A binder for this site had to satisfy two kinds of chemistry at once. The target, an SCP2 domain-containing protein from Sutcliffiella, offered helices bearing nonpolar side chains next to loops with exposed backbone groups. The former called for close packing, whereas the latter could not easily be buried without hydrogen-bond partners. All structures and effects described here are computational predictions, and none was tested in the laboratory.

Target sequence: MSVKQAFEDLQKKMNENPEGIQRLSSVYQFDLTDDVTYQIVFKEGQVFILEDVEREADCTLQLSSGDVLKFIDGKLNTTMAFMTGKLKVKGDITLALKLQSAIEKYR

Starting minibinder, 78 residues: MSKEKPAKALLKAAERLEEQLEQQKKNPGSFDYEEALKEVRKVRKKIKKGGGKLSEEALIRLFKLLKDIFKALIEASQ

Predicted structure:
Amino acid sequence: MSVKQAFEDLQKKMNENPEGIQRLSSVYQFDLTDDVTYQIVFKEGQVFILEDVEREADCTLQLSSGDVLKFIDGKLNTTMAFMTGKLKVKGDITLALKLQSAIEKYR
Amino acid sequence: MSKEKPAKALLKAAERLEEQLEQQKKNPGSFDYEEALKEVRKVRKKIKKGGGKLSEEALIRLFKLLKDIFKALIEASQ
């Protein structure tokens, strides 16, 4: 599964049932070490996927495409990924954790 | 001198955690960022002083300290 497809599948689930994302109102940027940059925008209970840097990001996560797939699938150990340098965060890391918690609601 | 690679990795982890704590201090909250920064900086000093001469046991203890600081940060942030 590609990162694009994984984000699109997540977007579909979240837009169909926005209960788990109602408290998200941030722009997340995913800088993939081996792929293109994605921006995932949460606004008014909806999710938008941008395949470029179009908005000012509130939280930027830098990780590999494989680790992004784990993050989206709720299988990334965020603590160990940070400690080993697989995950780098620019901005408020609490936003990244809030996103992970929201994603867990849609597994 | 056999522990150079693990000591370098640990130093980088401490540096990343220090940088993240500096970013997080800009966000108000009850977490004691200054105490956490003080502890991380002590870890950095121990690694730089010991270098590859740090025992495996010492490296494990220092890594666990950094990990516990990180876990405390994420728990305080919700």
């Amino acid at each position: 599964m590609s990162v694009k497809q994984a984000f699109e599948d997540l977007q579909k689930k979240m837009n169909e049932n926005p209960e788990g994302i109602q408290r998200l109102s941030s722009v997340y940027q995913f800088d993939l070490t081996d792929d293109v940059t994605y921006q995932i925008v949460f606004k008014e209970g909806q999710v938008f996927i941008l395949e470029d840097v179009e908005r000012e990001a509130d939280c930027t996560l830098q990780l590999s495409s494989g680790d992004v797939l784990k993050f989206i699938d709720g299988k990334l150990n965020t603590t160990m990924a940070f400690m080993t340098g697989k995950l780098k965060v620019k901005g408020d890391i609490t936003l990244a954790l809030k996103l992970q918690s929201a994603i867990e609601k849609y597994r | 001198m056999s522990k150079e690679k693990p000591a370098k990795a640990l130093l980088k982890a401490a540096e990343r955690l220090e940088e993240q704590l500096e970013q997080q201090k800009k966000n108000p909250g009850s977490f004691d960022y200054e105490e956490a920064l003080k502890e991380v900086r002590k870890v950095r000093k121990k690694i730089k002083k010991g270098g590859g001469k740090l025992s495996e046991e010492a490296l494990i203890r220092l890594f666990k300290l950094l990990k516990d600081i990180f876990k405390a940060l994420i728990e305080a942030s919700q």

In the starting model, the binder's first helix lay along the target's F82, M83, G85 and G91 to I93, combining packing with hydrogen bonds. Its third helix covered the target's T79, M80, F82, M83, I93, T94 and L97. Each design changed the binder and was compared with the baseline, the best sequence up to that point.

## Design 1: I74L

I74L was predicted to be neutral. In the binder's third helix, isoleucine had packed against the target's L97, and leucine reached both L97 and I93. The two side chains have the same size and similar hydrophobicity, so this nonpolar patch apparently accepted either. The starting sequence remained the baseline.

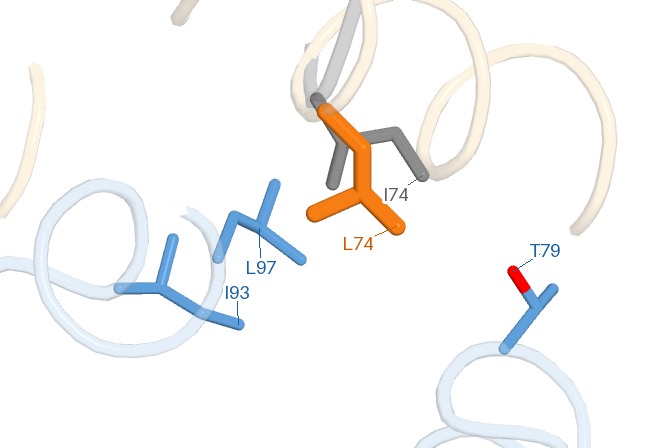
I74L beside the target's T79, I93 and L97, with the old side chain in gray, the new one in orange and target residues in blue. These views use one predicted model apiece and draw its polar contacts as dashes; the discussion ignores those that don't recur across predictions.

## Design 2: R16T+F70L

R16T+F70L was predicted to be strongly deleterious and was discarded. In the baseline, R16 of the first helix hydrogen-bonded to the backbone of the target's M83 and lay against G85, while the binder's F70 covered the target's T79, F82 and I93. The variant could not be docked with confidence. Shortening both side chains may have loosened both helices, although their separate effects were unresolved.

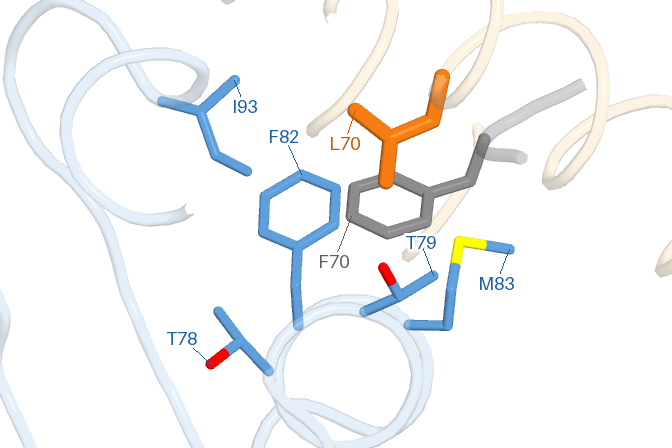
F70L with the target's T79, F82, M83 and I93.

## Design 3: F70Y+S77A

The pair F70Y+S77A, both in the third helix, was predicted to be beneficial and became the baseline. Tyrosine kept the ring contacts with the target's T79 and F82, though not I93. Serine had rested on the target's T94, whereas alanine only grazed I93, T94 and L97. The binder's K67 gained the target's M83 as L66 left it, and the binder's Q20 lost its hydrogen bond to the target's G91. These contacts offered no obvious reason for the gain.

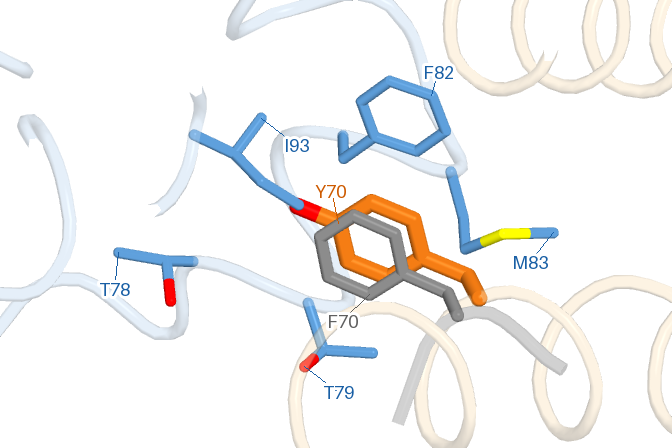
F70Y with the target's T79, F82, M83 and I93.

## Design 4: A77S

Reverting one position with A77S was predicted to be strongly deleterious, so alanine stayed. Serine again packed on the target's T94, showing that closer contact need not be an advantage. Its hydroxyl may have been poorly accommodated beside the target's nonpolar I93 and L97, and alanine also favors helices more strongly. The comparison established the value of alanine in the presence of the binder's Y70, without showing that the tyrosine itself had helped.

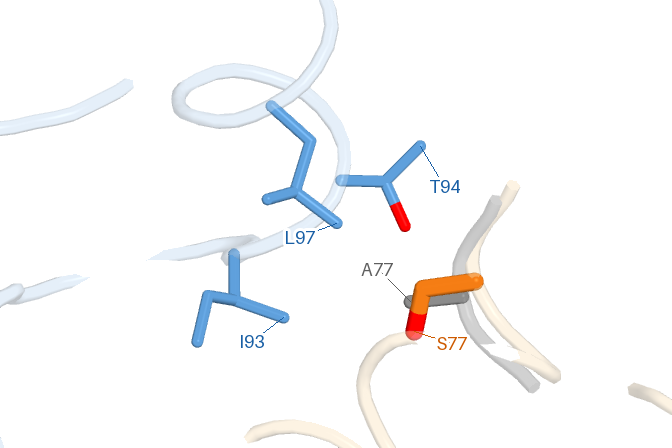
A77S beside the target's I93, T94 and L97.

## Design 5: L17S+Q23L

For L17S+Q23L, the predicted effect was strongly deleterious, and neither change was kept. In the first helix, L17 had packed on the target's F82, while Q23 lay against the target's K90 and G91 and hydrogen-bonded to the G91 backbone. No reliable binding geometry emerged for the variant. Serine offers little surface to an aromatic ring and a leucine side chain cannot form hydrogen bonds, so either substitution could have been responsible.

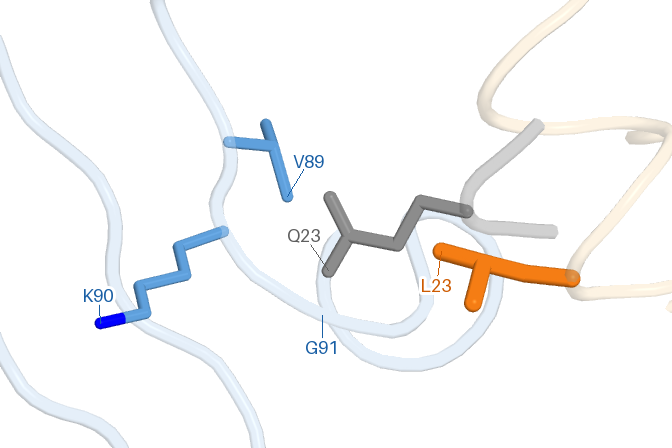
Q23L near the target's V89, K90 and G91.

## Design 6: N27Y

N27Y was predicted to be beneficial and was carried forward. Asparagine, at the end of the first helix, had scarcely reached the target's D92. Tyrosine packed on both G91 and D92, and the binder's Q23 gained a hydrogen bond to the backbone of the target's V89. Because glycine leaves the backbone uncovered, a flat ring could plausibly lie against this loop and steady the neighboring polar contacts.

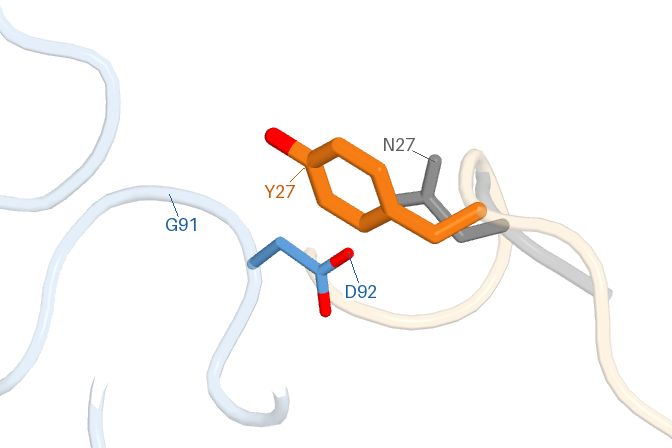
N27Y beside the target's G91 and D92.

## Design 7: P28V+I74L

Together, P28V+I74L were predicted to be beneficial, giving a new baseline. Proline, in the loop after the first helix, had made no consistent target contact, and valine just brushed the target's I93 and T94. Isoleucine 74 of the binder had by now been touching the target's I93 and L97, of which leucine kept only I93.

The binder's Q20 and Q24 gained hydrogen bonds to the backbone of the target's V89 and G91, respectively. Q24 lost its bond to the target's D92, and the binder's Q20 and Y70 lost contacts with the target's I93 that were present in the preceding baseline. Removing proline may have let the helix end settle against the target loop. However, I74L had been neutral only in a different background, so the gain belonged to the pair.

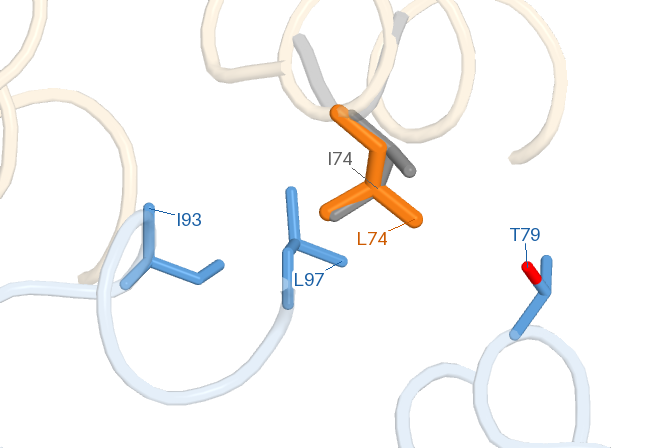
I74L with the target's T79, I93 and L97.

## Design 8: R16S+Y70L

R16S+Y70L was predicted to be strongly deleterious and was not retained. Serine made no lasting contact where arginine had held the target's M83 and G85, and leucine moved from the tyrosine's site on the target's T79 and F82 to L97. The whole binder shifted. Its L62 met the target's M83 and its F63 and L66 met T79, while its L17 left the target's F82 and its Q23 left V89 and K90. As in design 2, shortening positions 16 and 70 together seemed to remove what held the binder in register.

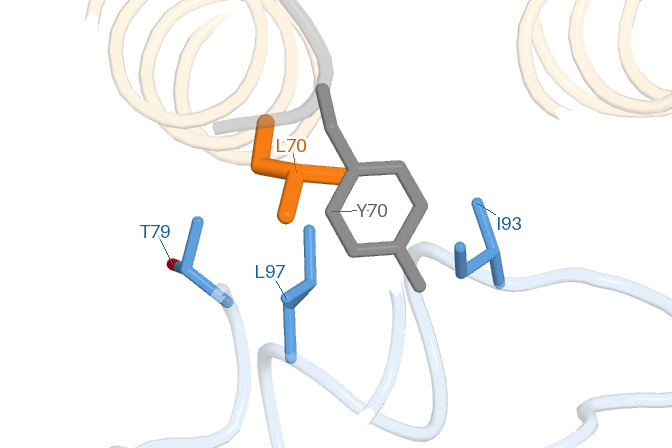
Y70L with the target's T79, I93 and L97, the old binder superimposed on the new pose.

## Design 9: A13W+K67F

A strongly deleterious effect was predicted for A13W+K67F, and the baseline stood. Alanine in the first helix had barely met the target's M83, whereas tryptophan packed on both F82 and M83. In the third helix, phenylalanine kept the lysine's contact with the target's M83 but not T79. The binder's L17, Q23 and F63 lost contacts with the target's F82, V89 and M80, respectively, suggesting that the added bulk displaced existing interactions.

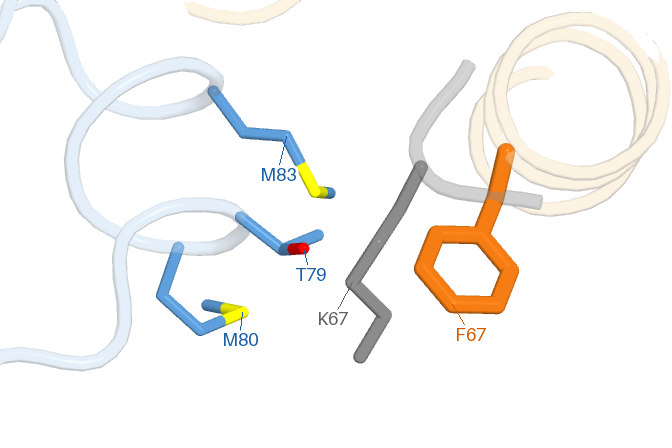
K67F beside the target's T79, M80 and M83.

## Design 10: L17F+Q24R

L17F+Q24R, both in the first helix, was predicted to be strongly deleterious and was dropped. Phenylalanine packed on the target's F82 as leucine had. Arginine formed a salt bridge with the target's D92 but gave up the glutamine's hydrogen bonds to the G91 and I93 backbone. Despite some new packing elsewhere, the binder's R16 left the target's G85, and its Q23 left V89 and K90. An exposed salt bridge may have been a poor substitute for an amide that both donates and accepts hydrogen bonds, although the larger residue 17 could also have contributed.

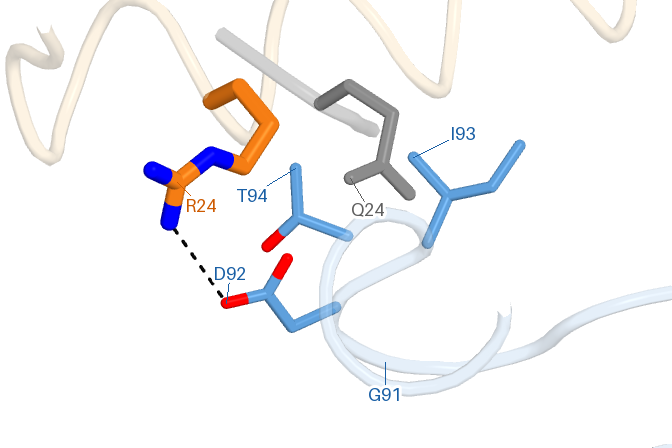
Q24R with the target's G91, D92, I93 and T94.

## Design 11: R16F+K67L

The combination R16F+K67L was predicted to be deleterious and was set aside. Phenylalanine packed on the target's F82 and G85 but could not reproduce the arginine's hydrogen bond to M83. Leucine retained the target's M83 and lost T79, as did the binder's K71 in the case of T79. The binder's A13 and Y70 gained packing on the target's M83, which apparently did not make up for these losses.

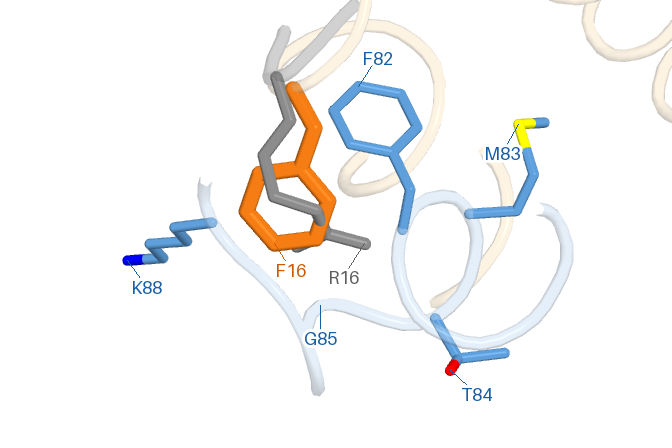
R16F near the target's F82, M83, T84 and G85.

## Design 12: Y27F+Y70F

Y27F+Y70F, which removed just two hydroxyl groups, was predicted to be strongly deleterious, and both tyrosines stayed. The ring at 27 still covered the target's G91 and D92, and that at 70 added M83 and I93 to T79 and F82. The binder's Q24 regained its bond to the target's D92, but its Q20 and Q23 lost theirs to the V89 backbone. Neither hydroxyl had shown a hydrogen bond to the target, so any role was probably indirect and could not be assigned to one tyrosine.

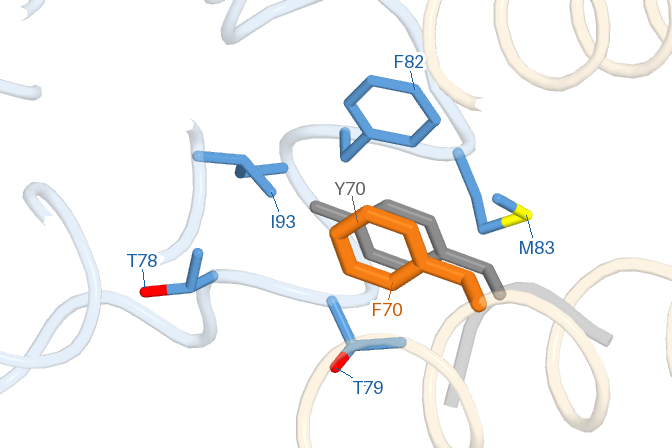
Y70F with the target's T79, F82, M83 and I93.

## Design 13: A13G+A77T

The prediction for A13G+A77T was strongly deleterious, leaving the baseline unchanged. Glycine, like alanine, only skimmed the target's M83. Threonine packed on the target's T94 and L97, which alanine had merely grazed, and the binder's Y70 gained the target's I93. The contacts therefore did not explain the decline. Both new residues favor helices less than alanine, and threonine restored a hydroxyl where serine had fared badly.

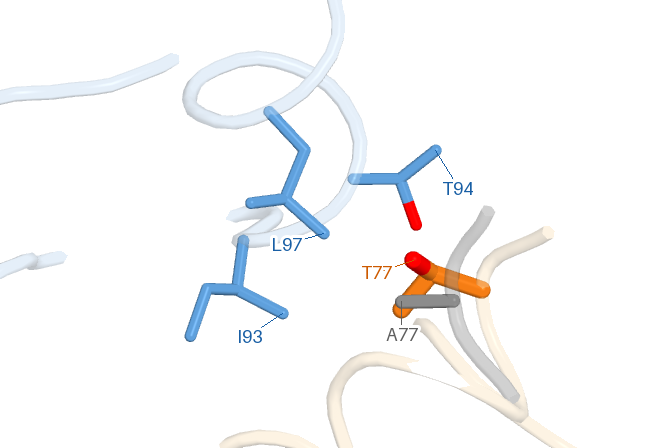
A77T beside the target's I93, T94 and L97.

## Design 14: K67I

On its own, K67I was predicted to be neutral and was not adopted. Isoleucine kept the target's M83 and lost T79, while the binder's L66 and Y70 gained packing on M83. Lysine had presumably contributed through its hydrocarbon stem, since its charge proved dispensable.

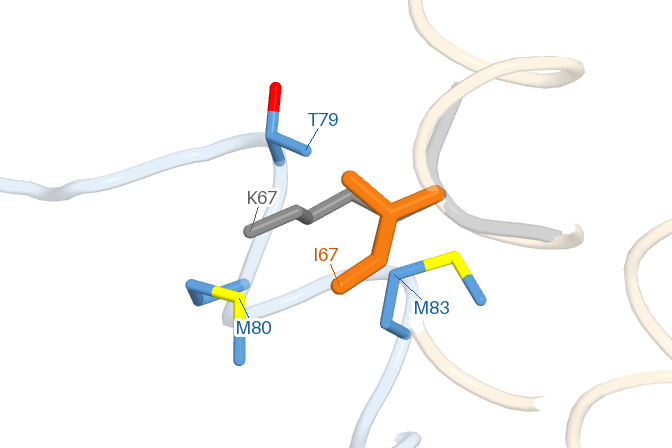
K67I with the target's T79, M80 and M83.

## Design 15: R16I

R16I was predicted to be strongly deleterious, and arginine was kept. Isoleucine lost the hydrogen bond to the target's M83 and made only glancing contact with F82, M83 and G85. The binder's L17 and Q20 left the target's F82 and its K67 left T79, despite new packing by its Y70 and L74. This single change isolated the importance of position 16. Arginine's reach and its ability to donate to an exposed backbone carbonyl probably anchored the first helix.

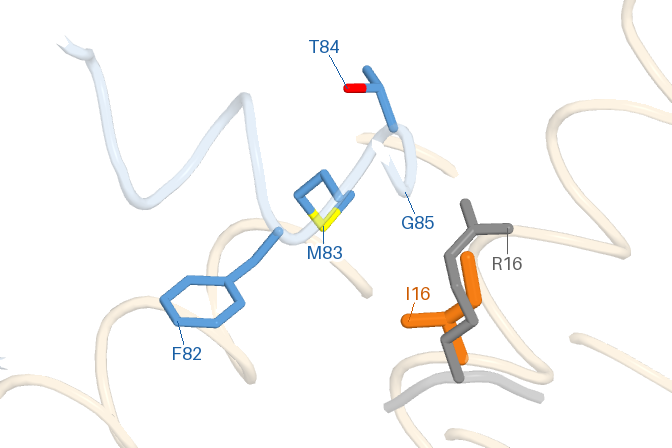
R16I near the target's F82, M83, T84 and G85.

## Design 16: F63W+K67L

In the third helix, F63W+K67L was predicted to be neutral, so the baseline held. Both new residues packed on the target's M83, but tryptophan lost the phenylalanine's contact with M80 and leucine lost the lysine's with T79. The binder's Y70 gained the target's M83, and its Q23 lost the bond to V89. The flexible methionine seemed to accept varied nonpolar partners. This tolerance also pointed to R16F as the likelier liability in design 11.

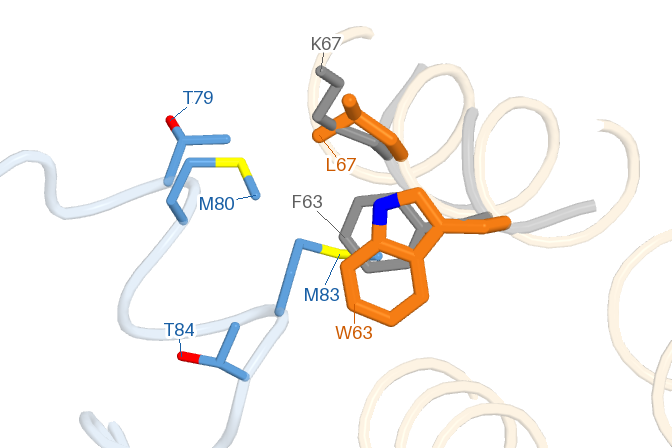
F63W+K67L with the target's T79, M80, M83 and T84.

## Design 17: R16Y+L74F

R16Y+L74F was predicted to be strongly deleterious and was rejected. Tyrosine abandoned the target's M83 and G85, packing on F82 and K88 and hydrogen-bonding to the V89 backbone. Phenylalanine spread from the leucine's site on the target's I93 to T78, T79 and F82. The binder's L66 and Y70 gained the target's M83, but its L17 and Q20 lost F82 and its K67 lost T79, as with R16I. A hydrogen bond elsewhere apparently did not replace the arginine's, though crowding by the ring at 74 could not be excluded.

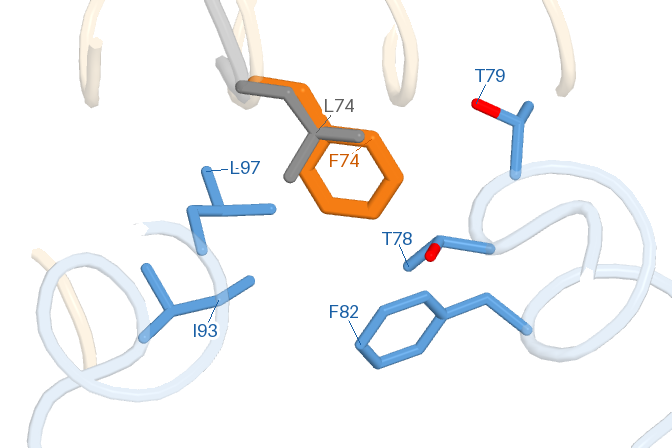
L74F with the target's T78, T79, F82, I93 and L97.

## Requirements of the site

The best sequence was design 7, which carried N27Y+P28V+F70Y+I74L+S77A. It was predicted to be far better than the start, and its interface was modelled with confidence.

Final sequence: MSKEKPAKALLKAAERLEEQLEQQKKYVGSFDYEEALKEVRKVRKKIKKGGGKLSEEALIRLFKLLKDIYKALLEAAQ

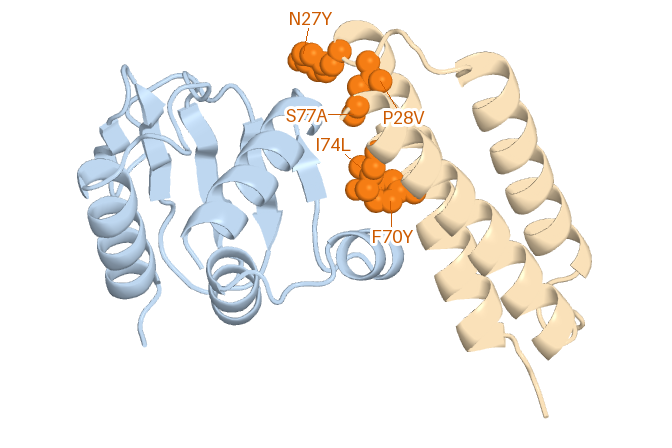
The final complex, with the target in pale blue, the binder in pale orange and side chains that differ from the start as orange spheres.

On the binder's first helix, the predictions favored arginine at 16 against the target's M83 backbone and G85, and tyrosine at 27 over the target's G91 and D92. Between them, the binder's L17 covered the target's F82, and glutamines at 20, 23 and 24 bonded to the backbone of the target's V89, G91 and I93. Support for L17, Q23 and Q24 came from paired changes, and Q20 was never varied.

On the third helix, the predictions favored tyrosine at 70 over the target's T79 and F82, an aliphatic residue at 74 against I93, and alanine at 77. Positions 63 and 67 tolerated some nonpolar alternatives around the target's M83. The predictions disfavored replacing the binder's R16, placing a hydroxyl at 77, stripping both tyrosine hydroxyls, and adding bulk or a salt bridge at the expense of hydrogen bonds to the target's backbone.